The starting design is a 124-residue nanobody that sits against strands and loops of a Glyoxalase/Bleomycin resistance-like N-terminal domain-containing protein from Pseudomonadota. Every structure and binding outcome here is computed, not measured.

Target: MTRMIFVNMPVTDLGASMAFYQALGFENNPTFTDETAACMVWSETISVMLLTHDKWRTFTSRPIPPATPVR

Starting nanobody: QVQLQESGGGLVQAGGSLRLSCAASGRTDSIIAMGWFRQAPGKEREFVAAILIPNGSTYDADSVKGRFAISRDNAKNTVYLQMNSLKPEDTAVYYCAALTRMSSKAGAEEFDYWGQGTQVTVSS

Computed backbone of the complex, before any changes:
């Protein structure tokens, strides 16, 4: 059974974060990307979902973590 | 290893509504997204809507935004496409699709498994 890692991550600047992950070698999935979210793919089994703070709030009741550096 | 079965298609007048269903079976624990495509005669298969299973977020094509809504049931093995304010241009065979491996592809090539399709016909 193949295990999938799909990580949701709130970010302050979606475009800058996309560029950062692209520079690291991730590729954007355009189907699951819009103004509020960007799906960044490392492999068939590892992906990161970059989310604006407003979008992140729809998935959790917890406060947005302090601004995490986009690395 | 995933099987998809669509239902709910039919004939409807312009302005009307239909709800399509797609039931997944088999290795459903491997599904990371489900969605709908449509194909009108003489045209390529076009993306309509999708839902990501891990976080529940939905994505719609511009041509149906505000009129169609994808959703899923609590078991997460069935997705629905609610189609409102239907237009003759929405006439097509609607296909359910599932994605089990994430990629940077777009369009129909992105999805691994397909249903047989259900006809939706919108009369004026």
């Amino acid at each position: 059974m193949t295990r999938m890692i799909f990580v949701n991550m709130p970010v302050t600047d979606l475009g800058a974060s996309m560029a950062f992950y692209q520079a690291l070698g991730f590729e954007n999935n355009p189907t699951f990307t819009d103004e509020t979210a960007a799906c960044m793919v490392w492999s068939e089994t590892i992906s990161v979902m970059l989310l604006t703070h407003d979008k992140w709030r729809t998935f959790t009741s917890r406060p947005i973590p302090p601004a995490t550096p986009v690395r | 290893q995933v099987q998809l079965q669509e239902s709910g298609g039919g004939l409807v007048q312009a302005g009307g509504s239909l709800r399509l269903s797609c039931a997944a079976s088999g290795r459903t624990d491997s599904i990371i997204a489900m969605g709908w495509f449509r194909q009108a005669p003489g045209k390529e298969r076009e993306f309509v809507a999708a839902i990501l299973i891990p976080n529940g977020s939905t994505y719609d094509a511009d041509s149906v935004k505000g009129r169609f809504a994808i959703s899923r049931d609590n078991a997460k093995n069935t997705v629905y496409l609610q189609m409102n304010s239907l237009k003759p241009e929405d006439t097509a065979v609607y296909y359910c699709a599932a994605l089990t491996r994430m990629s940077s592809k777009a369009g129909a090539e992105e999805f691994d498994y397909w249903g047989q399709g259900t006809q939706v016909t919108v009369s004026s």

Numbering runs sequentially along each chain, not by an antibody scheme. The binder's A33, A50, L52 and Y59 gather around target F32, while CDR2 also reaches target F6, M49 and F59. In CDR3, M102 pairs backbone to backbone with target E44, and S103, S104 and E110 make hydrogen bonds along the target loop carrying E27, N29 and T31.

Problem: Would D29M+G107T be preferred over the starting design for engaging the target?

Solution: No, the start is predicted to bind far better. Binder D29 and G107 only graze target M1 and T31, respectively, yet the variant cannot be placed reliably. Such light contacts do not explain the loss.

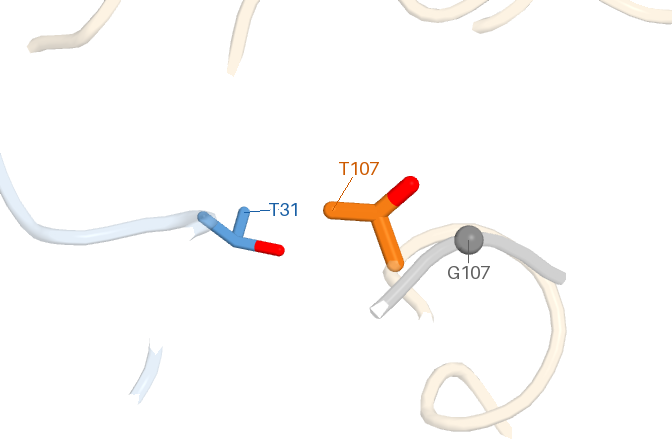
G107T beside target T31, with the old side chain gray, the new one orange and the target blue. Only one of the repeated predictions is pictured each time, with dashes for its possible hydrogen bonds; the text follows the consensus of the predictions, so the two can differ.

Problem: Is D29F+F111Q an improvement or a regression?

Solution: A large predicted regression, with no dependable pose. Binder D29 and F111 originally just brush target M1 and F32. Losing the aromatic F111 might unsettle CDR3, but the two substitutions cannot be separated.

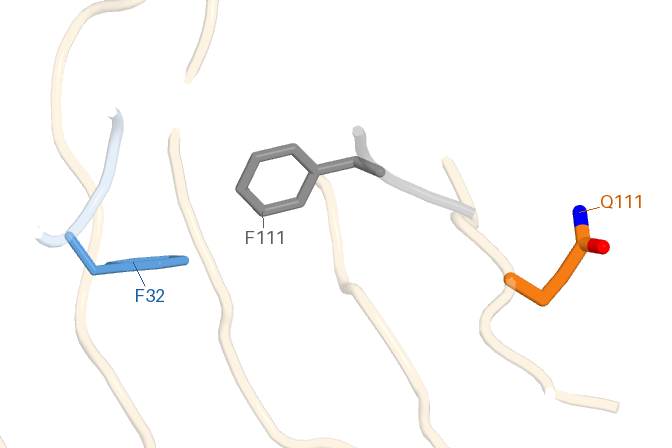
F111Q near target F32, overlaid on the earlier design's pose.

Problem: Does I32V+Y59T show enhanced affinity over the running best?

Solution: Yes, predicted affinity is enhanced, and both substitutions carry forward. Binder V32 keeps isoleucine's contact with target M4. Where Y59 lay against target F32 and D34, the smaller T59 meets T31 and F32 and hydrogen-bonds to the T31 backbone. That bond may outweigh packing lost by binder L52, S57 and M102, though neither substitution is tested alone.

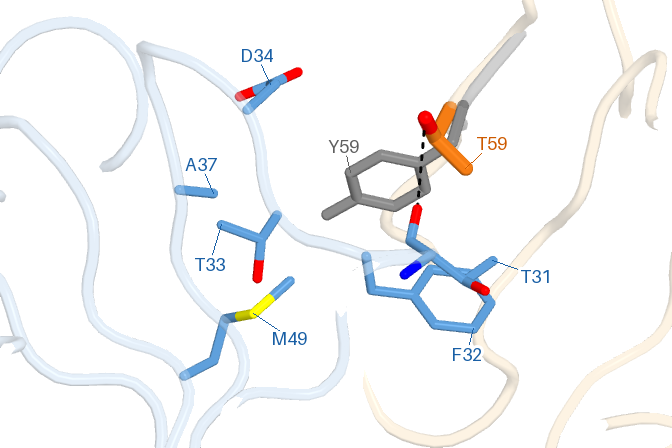
Y59T among target residues including T31, F32 and D34.

Problem: Give a verdict on M34V: tighter, looser or the same binding?

Solution: About the same, as modelled. Neither side chain at this CDR1 position makes lasting contact with the target, and the running best keeps M34.

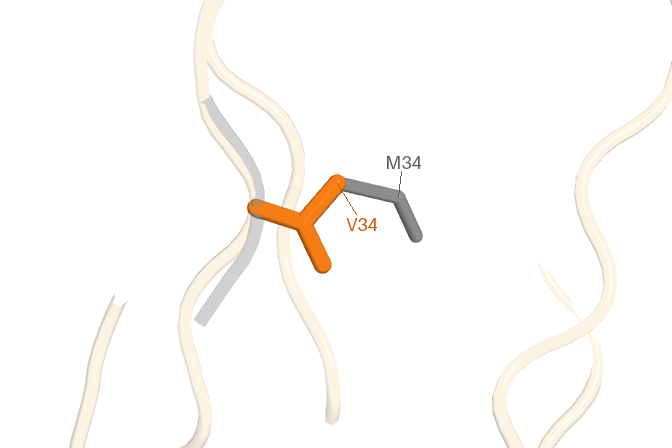
M34V, with no target residue close enough to draw.

Problem: What is the expected binding outcome of L52I?

Solution: Much weaker binding is expected. Binder L52 rests on target F6 and F32, whereas isoleucine exchanges F6 for M49. Binder T59 also loses packing against target T31, although M102 gains some against target F32 and C39. Branching closer to the backbone may fit this hydrophobic patch poorly.

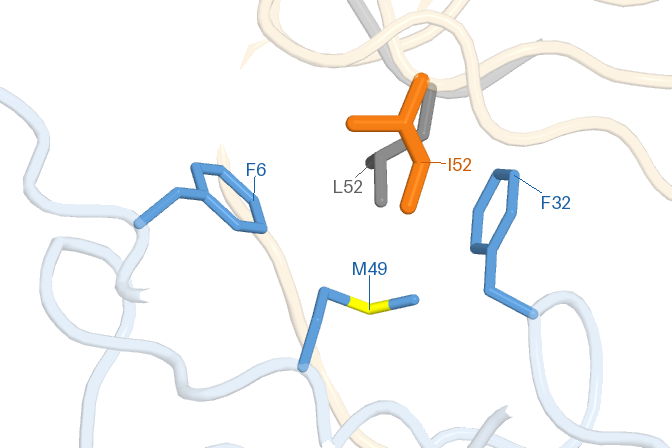
L52I beside target F6, F32 and M49.

Problem: Would R101K+S103I be preferred over the running best?

Solution: No, the running best is predicted to bind better. Binder K101 still lies against target E44, and I103 retains the backbone hydrogen bond to target N29. The contacts leave the decline unexplained.

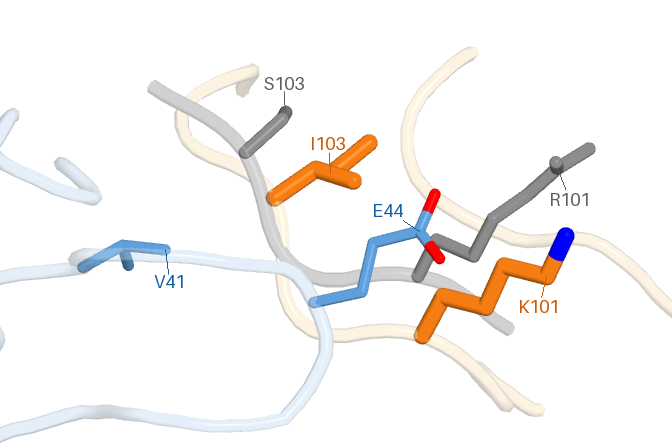
R101K+S103I near target V41 and E44.

Problem: In terms of binding, is S103N an improvement or a regression?

Solution: A predicted improvement, and N103 joins the running best. The backbone hydrogen bond to target N29 persists. Binder P54 gains target M4, while binder M102 and A106 lose their packing against target N29 and P30, respectively. This suggests a subtle resettling, with no obvious new bond to explain the gain.

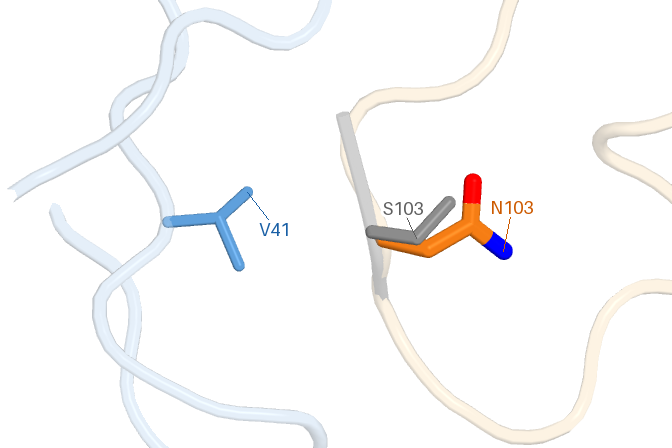
S103N beside target V41.

Problem: Does A50W enhance affinity?

Solution: No, computed affinity is greatly diminished. Binder A50 sits directly against target F32, and with tryptophan no convincing binding arrangement emerges. A space suited to a methyl group probably cannot hold an indole ring.

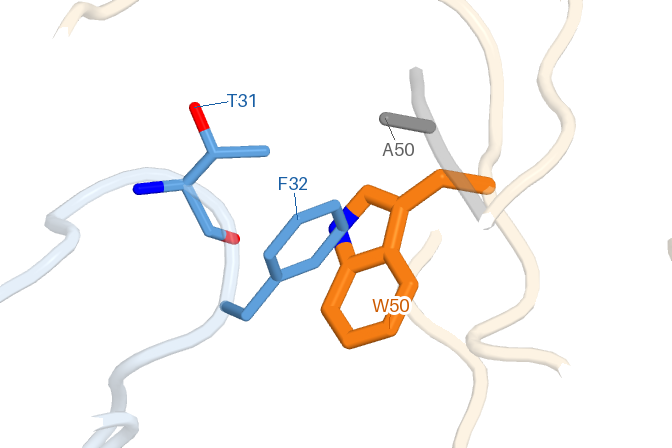
A50W beside target T31 and F32.

Problem: Is binding tighter, looser or the same with E110D?

Solution: Much looser, by prediction. Binder E110 hydrogen-bonds to target N29 and T31, but aspartate holds only T31. The charge is unchanged, so the likely cause is reach: aspartate is one methylene shorter.

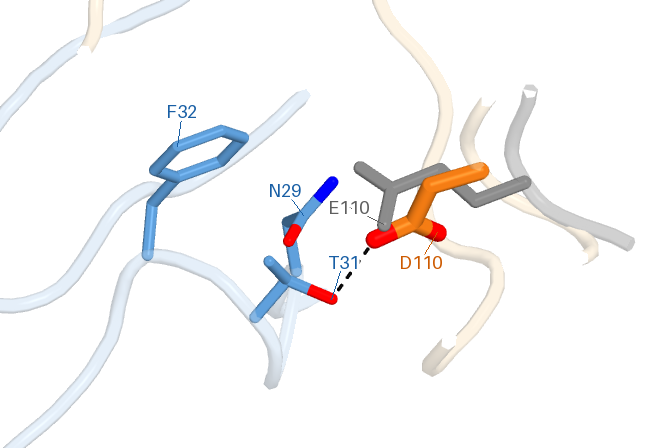
E110D with target N29, T31 and F32.

Problem: What should we expect from P54E?

Solution: Sharply diminished binding is predicted. Binder P54 touches target M4 and F6, while glutamate keeps only F6. Binder N55 and M102 also lose packing against target F6 and E44, respectively. Proline may both brace CDR2 and suit this greasy surface better than a charged group.

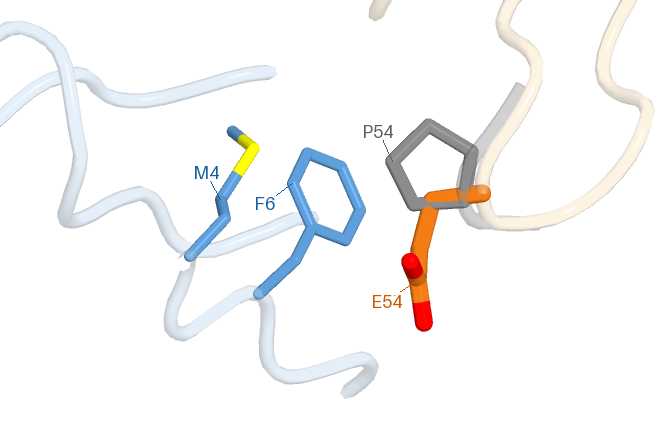
P54E beside target M4 and F6.

Problem: With N103 now in the binder, would L52I be preferred?

Solution: No, the running best is again predicted to bind far better. This time isoleucine retains target F6 and F32, and binder P54 loses target M4. That modest change hardly accounts for the drop, but the repeated result suggests leucine's shape matters.

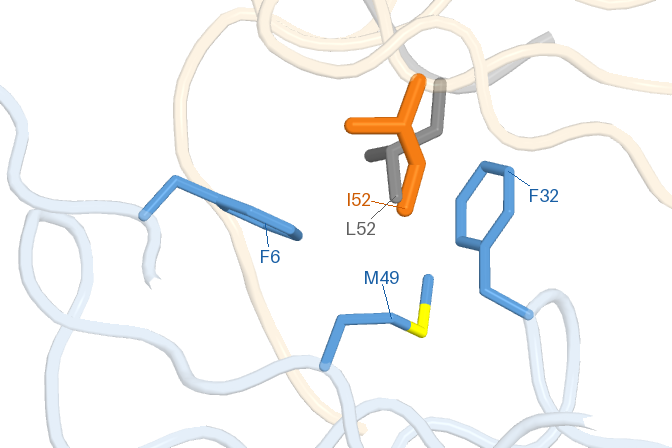
L52I with target F6, F32 and M49.

Problem: Is D29S+N103L an improvement or a regression?

Solution: A severe predicted regression. In the running best, D29 skims target M1 and N103 makes its backbone hydrogen bond to target N29. The variant has no trustworthy pose, and either substitution could be responsible.

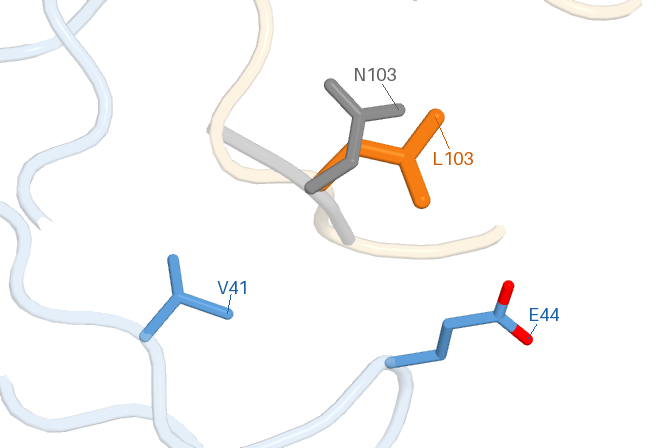
N103L near target V41 and E44.

Problem: Does L52Q show enhanced affinity over the running best?

Solution: No, predicted affinity falls steeply, and the nanobody's placement becomes uncertain. Binder L52 nestles against the rings of target F6 and F32, where a polar amide would probably be costly to bury.

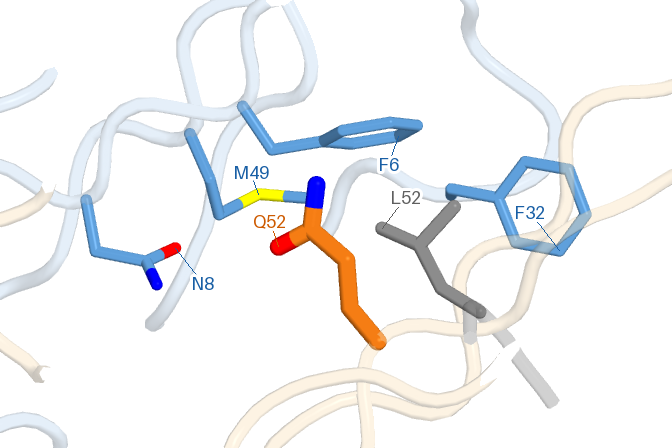
L52Q among target F6, N8, F32 and M49.

Problem: Give a verdict on S57R: tighter, looser or the same?

Solution: Far looser in the prediction, with no reliable pose. Binder S57 only just reaches target F32, M49 and F59. Arginine offers more length, but its positive charge may be unwelcome among these nonpolar side chains.

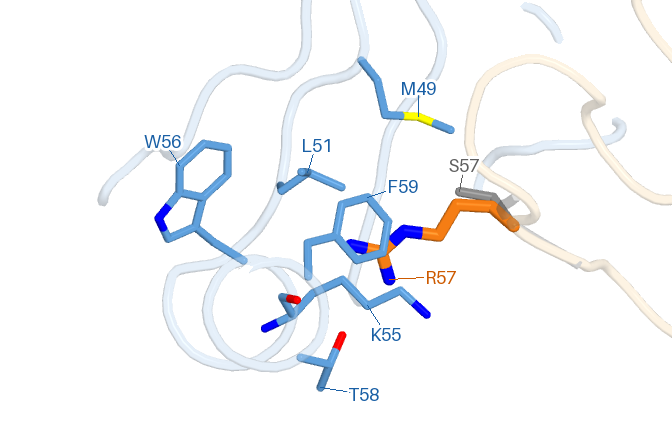
S57R overlaid on the earlier design's pose, near target M49, K55, W56 and F59.

Problem: What is the expected binding outcome of S57F?

Solution: Improved binding is expected, and F57 carries forward. Where serine made glancing contact, phenylalanine presses against target F32, D34, A37, M49, K55 and F59. Binder L52 also regains target M49. The ring appears to fill a largely hydrophobic hollow that serine left open.

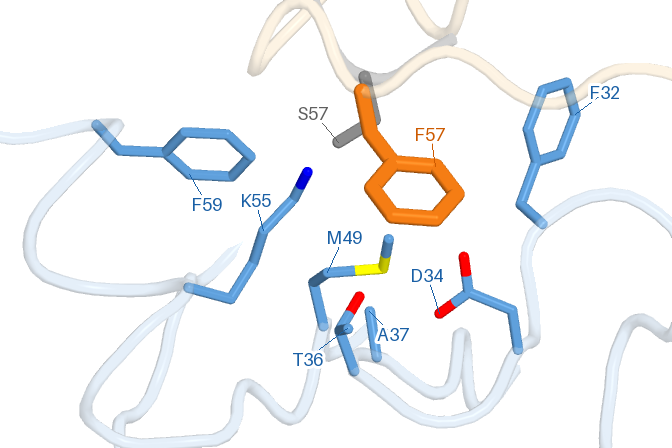
S57F among target F32, D34, A37, M49, K55 and F59.

Problem: Would M102R+E110I be preferred for engaging the target?

Solution: No, the running best is predicted to bind far better, and the variant's position is unresolved. Binder M102 lies against target M4, V41 and E44, while E110 hydrogen-bonds to target N29 and T31. Arginine brings charge to a partly nonpolar site, and isoleucine's side chain cannot hydrogen-bond, so both could contribute.

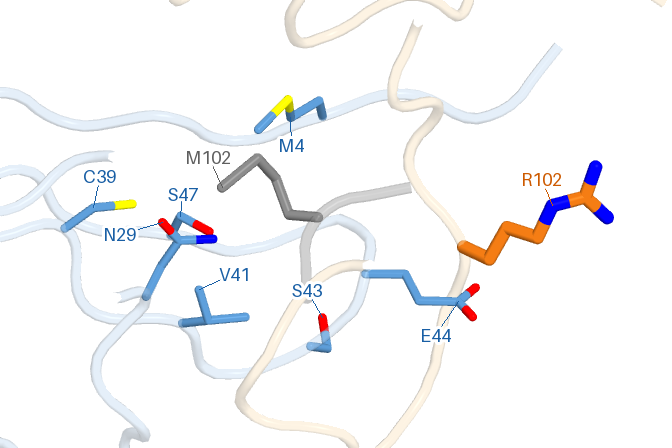
M102R overlaid on the earlier design's pose, near target M4, C39, V41 and E44.

Problem: Is F57M+R101F an improvement or a regression?

Solution: A large computed regression. Binder M57 keeps target A37, M49 and F59 but gives up F32, D34 and K55. Binder F101 adds target M4 and T45 to its E44 contact, while binder V32 loses M4. Removing the ring at 57 is a plausible cause, though the pair does not isolate it.

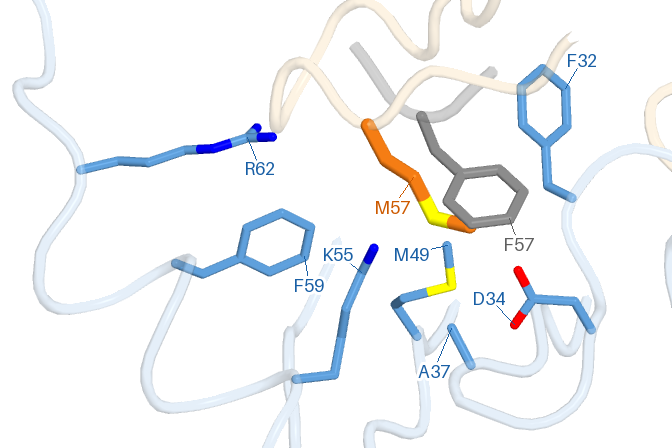
F57M among target F32, D34, A37, M49, K55 and F59.

Problem: Does I51L+N103Q enhance affinity?

Solution: No, predicted affinity is diminished. Binder position 51 still only grazes target F32, Q103 keeps the backbone hydrogen bond to target N29, and binder A106 regains target P30. Nothing in these contacts explains the decline.

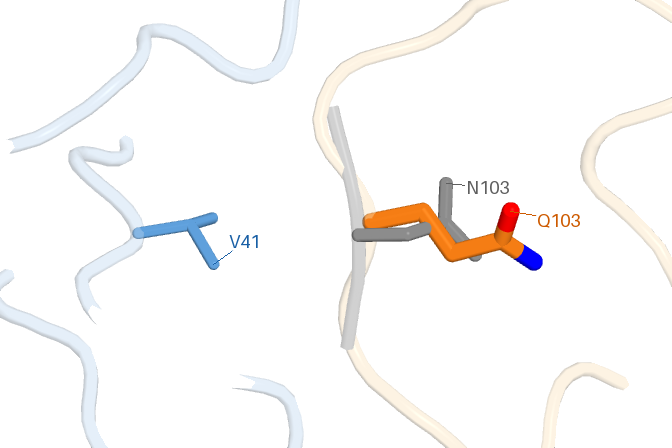
N103Q beside target V41.

The best design overall is I32V+S57F+Y59T+S103N. It is predicted to bind far better than the start, with a confidently modelled interface.

Final nanobody: QVQLQESGGGLVQAGGSLRLSCAASGRTDSIVAMGWFRQAPGKEREFVAAILIPNGFTTDADSVKGRFAISRDNAKNTVYLQMNSLKPEDTAVYYCAALTRMNSKAGAEEFDYWGQGTQVTVSS

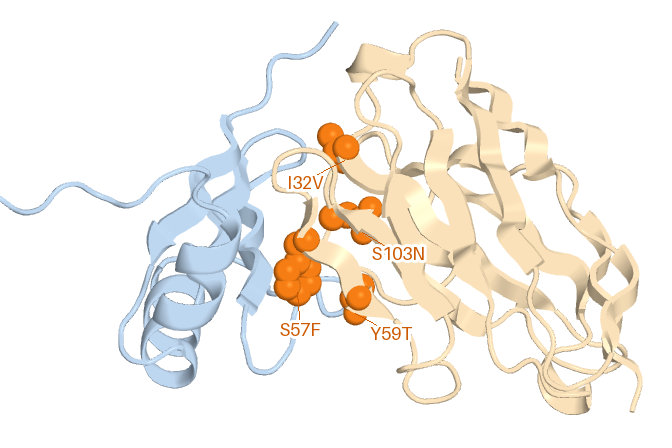
The final complex, with the target pale blue, the binder pale orange and the side chains of I32V+S57F+Y59T+S103N as orange spheres.

For this target, the predictions favor a closely fitted hydrophobic CDR2 over target F6, F32, M49 and F59. On the binder, that means a small alanine at 50, leucine at 52, proline at 54 and an aromatic ring at 57. Threonine at 59, beside target T31, is favored together with valine at 32, beside target M4.

In CDR3, the preferred binder keeps M102 against target M4, V41 and E44, has asparagine at 103, and uses the full length of E110 to reach target N29 and T31. The predictions argue against bulk at binder position 50, isoleucine or glutamine at 52, glutamate at 54, arginine at 57 and a shorter acid at 110. Replacements at binder positions 29, 101 and 102 fare poorly too, but appear only in pairs, so their individual effects remain uncertain.